Student: The target is the DNA sulfur modification protein DndE from Pseudomonadota: MNTTLQTIDSIKLSEKQKQQLVRLKSKTGIENWNVLCRWALCMSLAEDSIPPVEEIPSDSNVEMSWKVFAGEYADVYLAVLREAYQKQSAHLEGVHFGDFLKLHLNRGISFSLSFPSYKCKGL

The starting antibody Fv, with heavy (HC) and light (LC) chains each numbered sequentially, is: VH: QITLKESGPTLVKPTQTLTLTCTFSGFSKKLLLFVVSWIRQPPGKALEWLASIIPENIEIYNPSLKSRLTVTKDTSKNQVVLTMTNMDPVDTATYYCARYYRGAFDYWGQGTLVTVSS VL: DIQMTQSPSSLSTSVGDRVTITCRASQDIDSELAWYQQKPGKAPKLLIYDASTLQSGVASRFSGSGSGTDFTFTISSLQPEDVATYFCQQNYGGPMTFGQGTKLEIK

This is the structural model for those sequences.
Amino acid sequence: MNTTLQTIDSIKLSEKQKQQLVRLKSKTGIENWNVLCRWALCMSLAEDSIPPVEEIPSDSNVEMSWKVFAGEYADVYLAVLREAYQKQSAHLEGVHFGDFLKLHLNRGISFSLSFPSYKCKGL
Amino acid sequence: QITLKESGPTLVKPTQTLTLTCTFSGFSKKLLLFVVSWIRQPPGKALEWLASIIPENIEIYNPSLKSRLTVTKDTSKNQVVLTMTNMDPVDTATYYCARYYRGAFDYWGQGTLVTVSS
Amino acid sequence: DIQMTQSPSSLSTSVGDRVTITCRASQDIDSELAWYQQKPGKAPKLLIYDASTLQSGVASRFSGSGSGTDFTFTISSLQPEDVATYFCQQNYGGPMTFGQGTKLEIK
Repeated sequence: MNTTLQTIDSIKLSEKQKQQLVRLKSKTGIENWNVLCRWALCMSLAEDSIPPVEEIPSDSNVEMSWKVFAGEYADVYLAVLREAYQKQSAHLEGVHFGDFLKLHLNRGISFSLSFPSYKCKGL
Repeated sequence: QITLKESGPTLVKPTQTLTLTCTFSGFSKKLLLFVVSWIRQPPGKALEWLASIIPENIEIYNPSLKSRLTVTKDTSKNQVVLTMTNMDPVDTATYYCARYYRGAFDYWGQGTLVTVSS
Repeated sequence: DIQMTQSPSSLSTSVGDRVTITCRASQDIDSELAWYQQKPGKAPKLLIYDASTLQSGVASRFSGSGSGTDFTFTISSLQPEDVATYFCQQNYGGPMTFGQGTKLEIK
């Protein structure tokens, strides 16, 4: 059987993504980077459209292993990512599985910023 | 394509606990990905947001009702459950579940009227 | 909590007329505002989000504008099927809150 397992080693954020997540922490009161990133990933994966292909730098000091990123449900997130990649990869020529995650994470961070701040005055 | 449906009792007595279930259909088993909210509308009055459950089962509650509300999600059953304790006649309303997406509620259930009376 | 105040509370007008409904927020909410249509016994239907962006599948006669505290919803040419109650909703901060609604009737 000739299968290649699609895996992710680590995730390193861009400085732009870090700044966006700092804003999201302030809006939501959620403190953990991995929780915010998983939420962002889910927001993008829920969108029917394919994320635009773009270069996303790894220029921040925020880096986490896949195990830290994915947390308790790591196998579920990996399965969801693999299913989405299989479905979308025909439209994303030359995009490796790790880059596919980065595209979705990047779009998802932008989507999550539309969630209302519950830290309004005095929160 | 996405369909939401609320289910639960239509009549509750004061002090009882209300349990409502929102069931998703016409969608793959990826409820994990959705932000689901509960919203109610008293007869003739404005809509009131109650709670949301976001991916990773993070629960966000309306602060005025937080002590009375619990929201949970079961992705294997495509269900979101709202529990509201100590019901009072002022809680009589139509209860909706809805998907929150990018600033608004784009899919709504049909709603279920819950009457609280002796 | 951010209060959303709509004006007018009710409106009666003729088919083909231009309809204008306003929504005022108790604080600056940027453009974080949506408009909904609700017919009797039915769930709300999303018409407009981000103050001015038309939801997919919604007729082009519906529009929205505004930012900060003052927002306007317009039906350019009223149709018989537009009889409903219209609500604004903010998603800027605190608990998400809705306007009290504007009941639109045809006369």

Tutor: All the structures and binding effects we discuss are computed, not measured.

Student: What does the first step, HC Y101H in CDR-H3, do?

Tutor: It ranks higher and is kept. Histidine preserves tyrosine's hydrogen bond and packing with target Glu47, and also rests against target Ala46 and Phe111. HC Arg102 gains a salt bridge to that glutamate, so the smaller ring may help its neighbour settle.

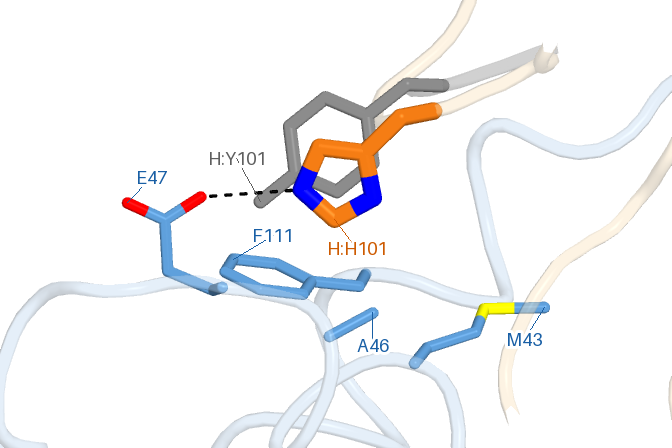
HC Y101H, with the old side chain gray, the new one orange, and target Met43, Ala46, Glu47 and Phe111 blue. In every panel, a dashed line is a polar contact in that particular model; the discussion ignores those that don't recur across predictions.

Student: What about LC N91W with M96D, in CDR-L3?

Tutor: The pair is predicted to be strongly deleterious and is dropped. Beforehand, LC Asn91 hydrogen-bonds to target Ser114's backbone and LC Met96 lies against target Pro116. The variant cannot be placed reliably, so crowding by tryptophan or burial of aspartate's charge is only a guess.

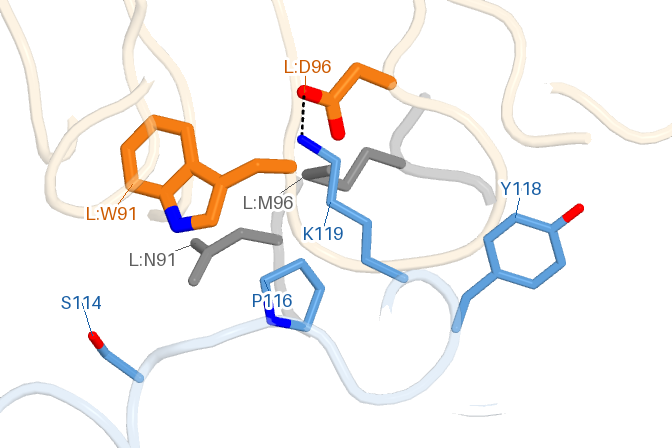
LC N91W and M96D beside target Ser114, Pro116, Tyr118 and Lys119.

Student: And HC L32I with I54L?

Tutor: This variant is predicted to bind more tightly, and both changes stay. In CDR-H1, Ile32 reaches target Tyr73 and Tyr77 as well as Val76, which leucine already meets. In CDR-H2, position 54 still sits against target Trp39 and Phe115. Different branching may fit these nonpolar surfaces better, despite some packing lost elsewhere, but neither change is tested alone.

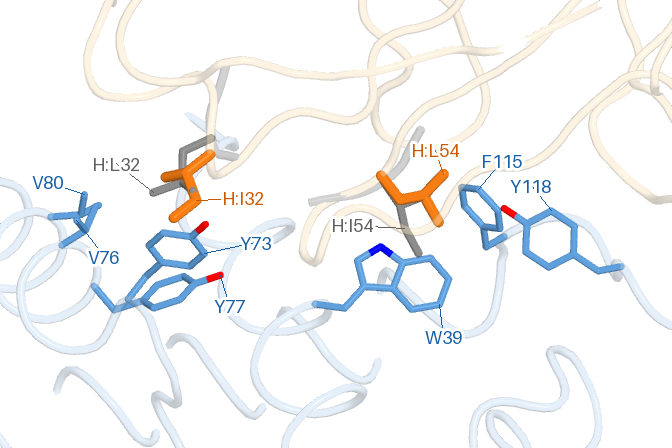
HC L32I and I54L among target Trp39, Tyr73, Val76, Tyr77 and Phe115.

Student: How do LC G93D and G94F fare?

Tutor: Together they are predicted to be beneficial and carry forward. LC Phe94 retains glycine's backbone hydrogen bond with target Ser117, adds one to Lys121, and covers target Phe115, Pro116 and Tyr118. LC position 93 only grazes the target either way. Filling out that ring-rich patch plausibly helps, though the credit belongs to the pair.

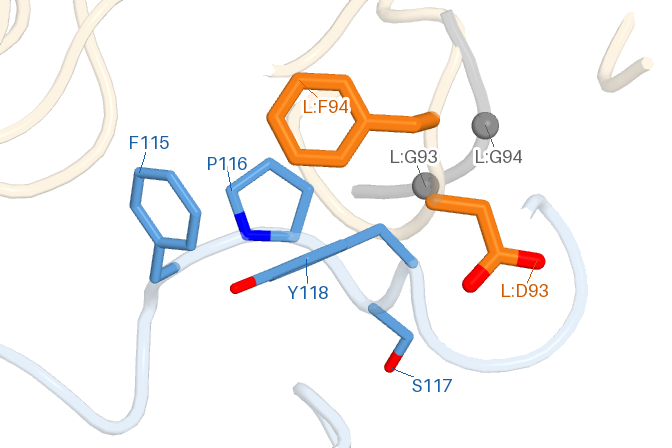
LC G93D and G94F near target Phe115, Pro116, Ser117 and Tyr118.

Student: What happens with LC E32Q in CDR-L1?

Tutor: It is predicted to be neutral. Glutamine packs against target Ser114 as glutamate does and adds a hydrogen bond to its backbone, to no evident advantage. Neutral steps leave the best design so far unchanged.

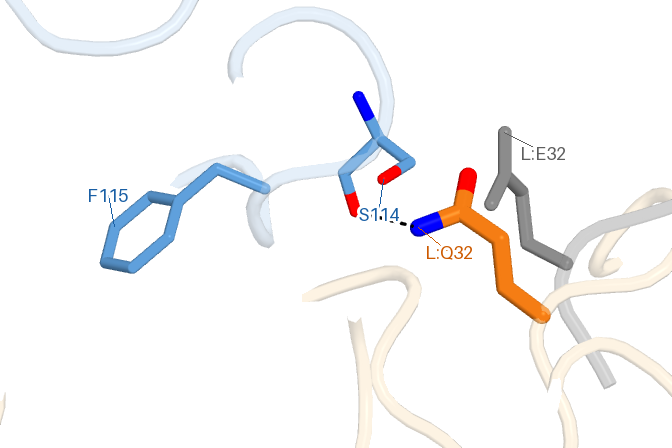
LC E32Q beside target Ser114 and Phe115.

Student: And LC M96L?

Tutor: It ranks about the same. Leucine takes over methionine's contact with target Pro116, suggesting that either nonpolar side chain serves.

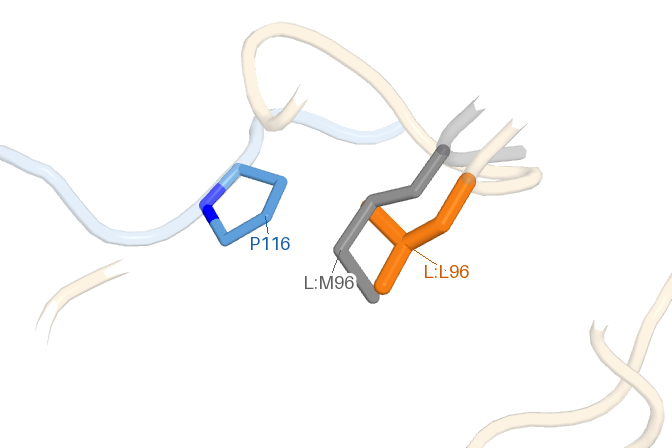
LC M96L next to target Pro116.

Student: What does HC S28Q do in CDR-H1?

Tutor: Predicted binding is essentially unchanged. Serine merely brushes target Lys87, and glutamine brushes Lys87 and Glu83, as befits a position on the rim.

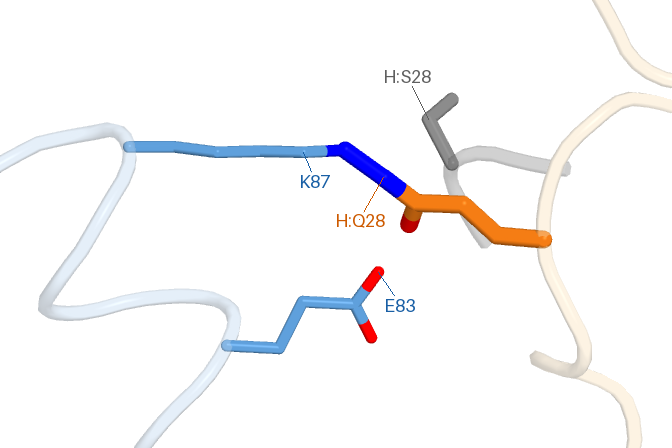
HC S28Q near target Glu83 and Lys87.

Student: How about HC P55E with LC Y92K?

Tutor: The step is predicted to be neutral. HC position 55 trades packing against target Trp39 and Cys42 for a salt bridge to target Arg38. Meanwhile HC Glu56 loses that arginine and shifts its hydrogen bond from target Tyr77 to Tyr73, so gains and losses may cancel. LC position 92 keeps its backbone bond to target Ser117.

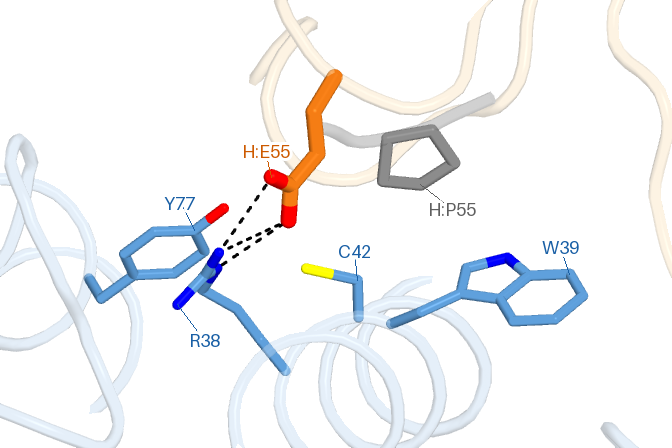
HC P55E among target Arg38, Trp39, Cys42 and Tyr77.

Student: And HC F34Y?

Tutor: It ranks level with the best design so far. Either ring leans on target Ala46, and the added hydroxyl finds no target partner.

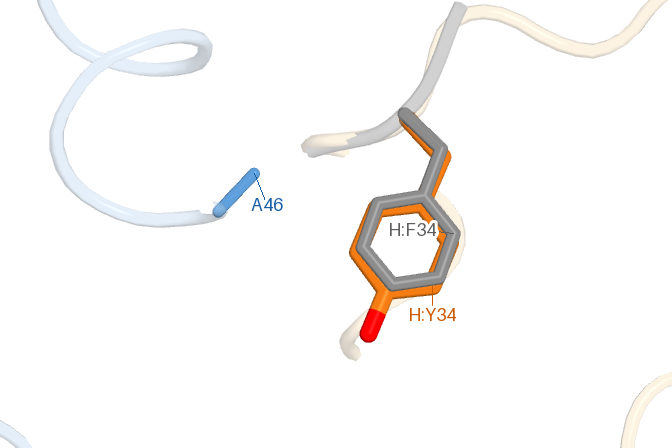
HC F34Y beside target Ala46.

Student: What about LC E32N?

Tutor: The prediction is neutral. The shorter asparagine largely withdraws from target Ser114, which suggests that glutamate's packing there matters little.

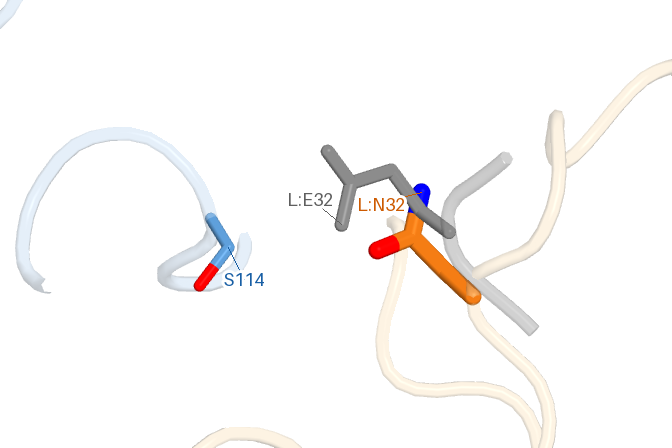
LC E32N near target Ser114.

Student: How does LC N91S compare?

Tutor: It is predicted to bind about as tightly. Serine gives up asparagine's hydrogen bond to the backbone of target Ser114 and only skims that area, so the bond appears dispensable.

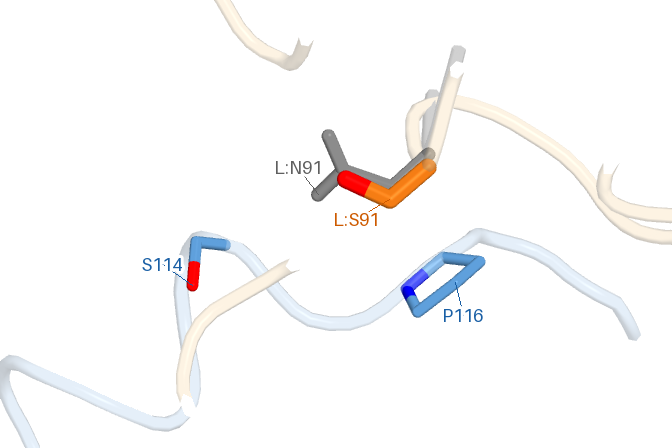
LC N91S beside target Ser114 and Pro116.

Student: What if HC L54N, I58Y and R102Y come together?

Tutor: They rank far lower and are discarded. No dependable structure emerges to explain why. Beforehand, HC Leu54 meets target Trp39 and Phe115, HC Ile58 lies loosely near target Ile30, and HC Arg102 engages target Glu47 and Phe111. Polar asparagine may suit the aromatic patch poorly, or the tyrosines may not fit.

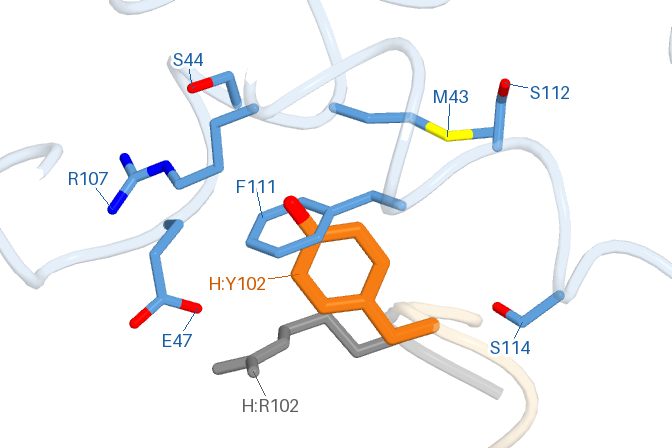
HC R102Y, laid onto the earlier design's pose, near target Met43, Glu47, Arg107 and Phe111.

Student: And HC I32L, E56D and H101Y?

Tutor: This variant is predicted to bind much more weakly and is set aside. HC Asp56 keeps the bonds to target Arg38 and Tyr77, and HC position 32 makes only glancing contact either way. HC Tyr101 still bonds to target Glu47 but shifts its packing to Met43 and Phe111. HC Arg102 loses its bridge to target Glu47, and HC Arg99 its bond to target Ala46's backbone. That fits the first step's preference for histidine, though the other changes may contribute.

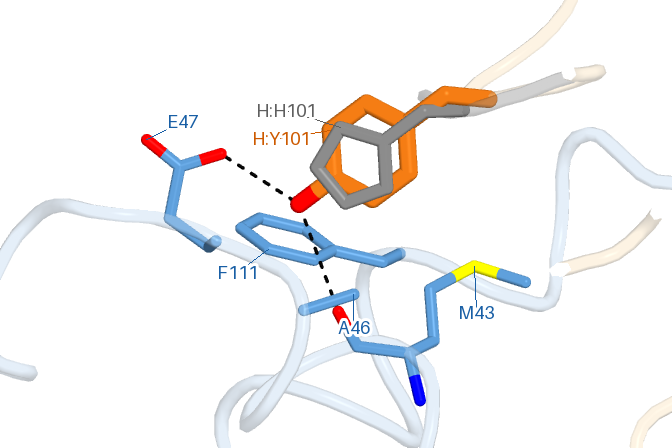
HC H101Y among target Met43, Ala46, Glu47 and Phe111.

Student: What comes of HC Y61W and R102I with LC Y92V?

Tutor: The ranking hardly moves. HC position 61 has no lasting target contact before or after, and LC Val92 preserves the backbone bond to target Ser117. HC Ile102 still meets target Phe111 but cannot bridge to Glu47, and HC Arg99's bond goes too. Losing those bonds therefore seems insufficient to explain the previous step.

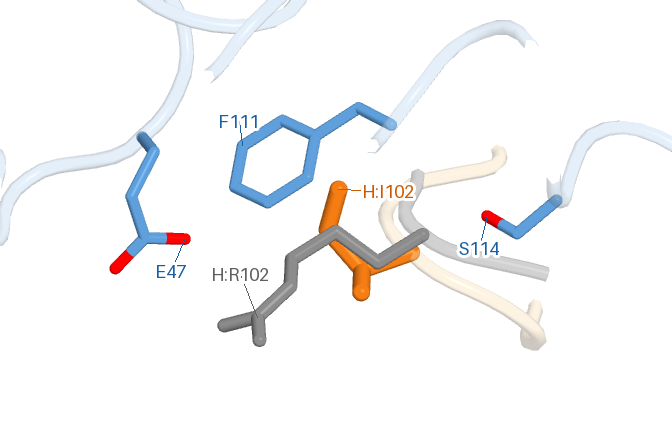
HC R102I near target Glu47, Phe111 and Ser114.

Student: How about HC K29W and I60Y with LC F94M?

Tutor: The combination ranks higher and becomes the best design so far. HC Tyr60 keeps isoleucine's packing with target Phe115 and Tyr118 and adds a hydrogen bond to target Thr28's backbone. HC Trp29 gives up lysine's contacts with target Leu45, Ala46 and Glu47, while HC Lys30 gains a salt bridge to target Glu83. LC Met94 covers the same patch as phenylalanine, without the bond to target Lys121. The new polar contacts may outweigh the losses, but no single change can be credited.

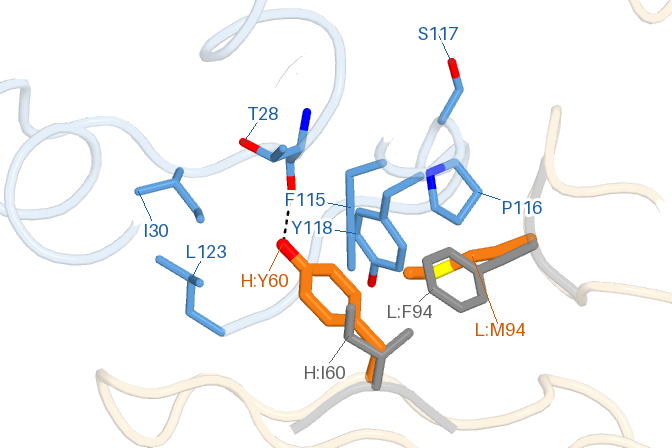
LC F94M and HC I60Y among target Thr28, Phe115, Pro116, Ser117 and Tyr118.

Student: And LC N91L with Y92N?

Tutor: They are predicted to be neutral. LC position 91 again loses its bond to target Ser114, while LC position 92 holds target Ser117 through its backbone, which probably explains its tolerance of different side chains. HC Lys30's bridge to target Glu83 gives way to packing by HC Trp29.

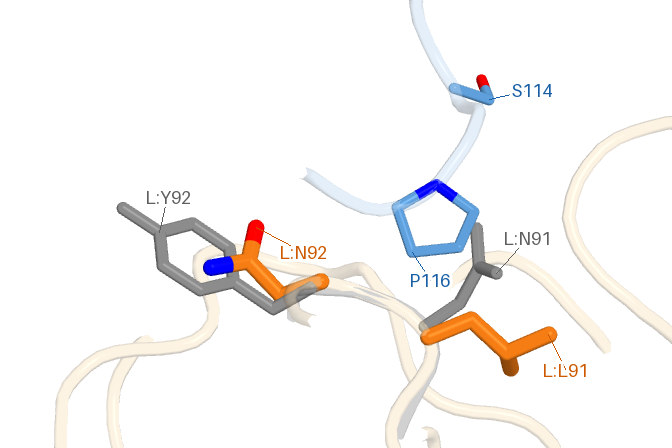
LC N91L and Y92N beside target Ser114 and Pro116.

Student: What do HC L54V, Y60W and R99S do?

Tutor: They are predicted to be highly deleterious and are not kept. The variant's placement is too uncertain to show why. Valine may fall short of target Trp39 and Phe115, tryptophan lacks tyrosine's hydroxyl for bonding to target Thr28, and serine may not reach target Ala46 as arginine does.

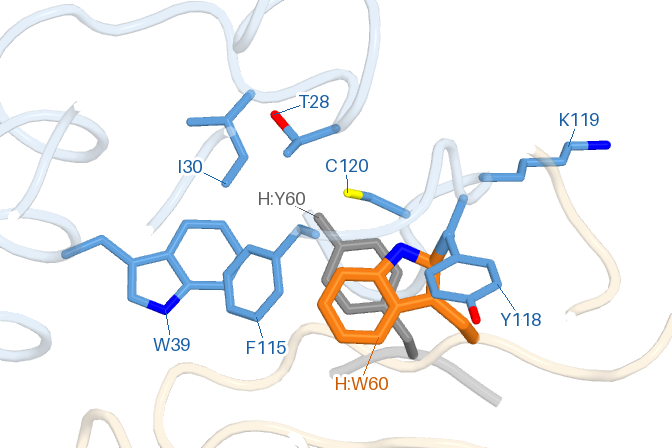
HC Y60W near target Thr28, Ile30, Trp39, Phe115 and Tyr118.

Student: Which design ranks highest overall?

Tutor: The one carrying HC K29W, L32I, I54L, I60Y and Y101H with LC G93D and G94M. It ranks far higher than the start and has a confidently predicted interface: VH: QITLKESGPTLVKPTQTLTLTCTFSGFSWKLILFVVSWIRQPPGKALEWLASILPENIEYYNPSLKSRLTVTKDTSKNQVVLTMTNMDPVDTATYYCARYHRGAFDYWGQGTLVTVSS VL: DIQMTQSPSSLSTSVGDRVTITCRASQDIDSELAWYQQKPGKAPKLLIYDASTLQSGVASRFSGSGSGTDFTFTISSLQPEDVATYFCQQNYDMPMTFGQGTKLEIK

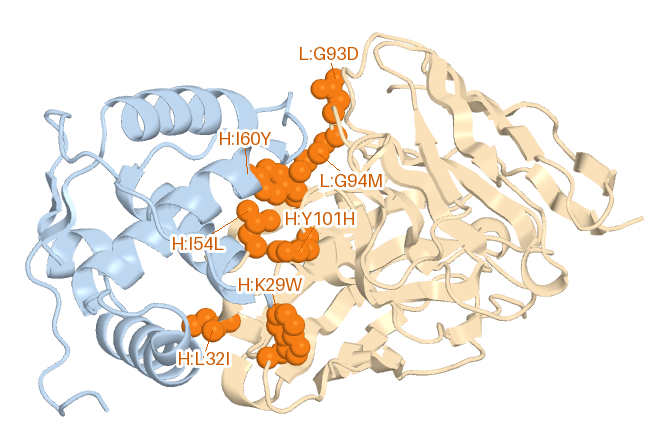
The whole final complex, with the target pale blue, the binder pale orange, and side chains that differ from the start as orange spheres.

Student: So what does this target want from a binder?

Tutor: The predictions favor well-fitted nonpolar contacts: HC Leu54 against target Trp39 and Phe115, HC Tyr60 and a substantial hydrophobic residue at LC 94 against target Phe115 and Tyr118, and methionine or leucine at LC 96 against target Pro116. HC Ile32, Leu33 and an aromatic residue at HC 34 cover the target's helices around Val76, Cys42 and Ala46.

Among polar contacts, they favor histidine over tyrosine at HC 101, facing target Glu47, the only gain traced to a single change. HC Glu56 pairs with target Arg38 and LC Asp93 with target Lys119, while the CDR-L3 backbone bonds to target Ser117. HC 28 and LC 32 and 92 look tolerant.

The predictions disfavor combinations that shorten HC 54 or make it polar, or that put a bulky ring at LC 91 alongside a charge at LC 96, although each warning comes from several changes made together.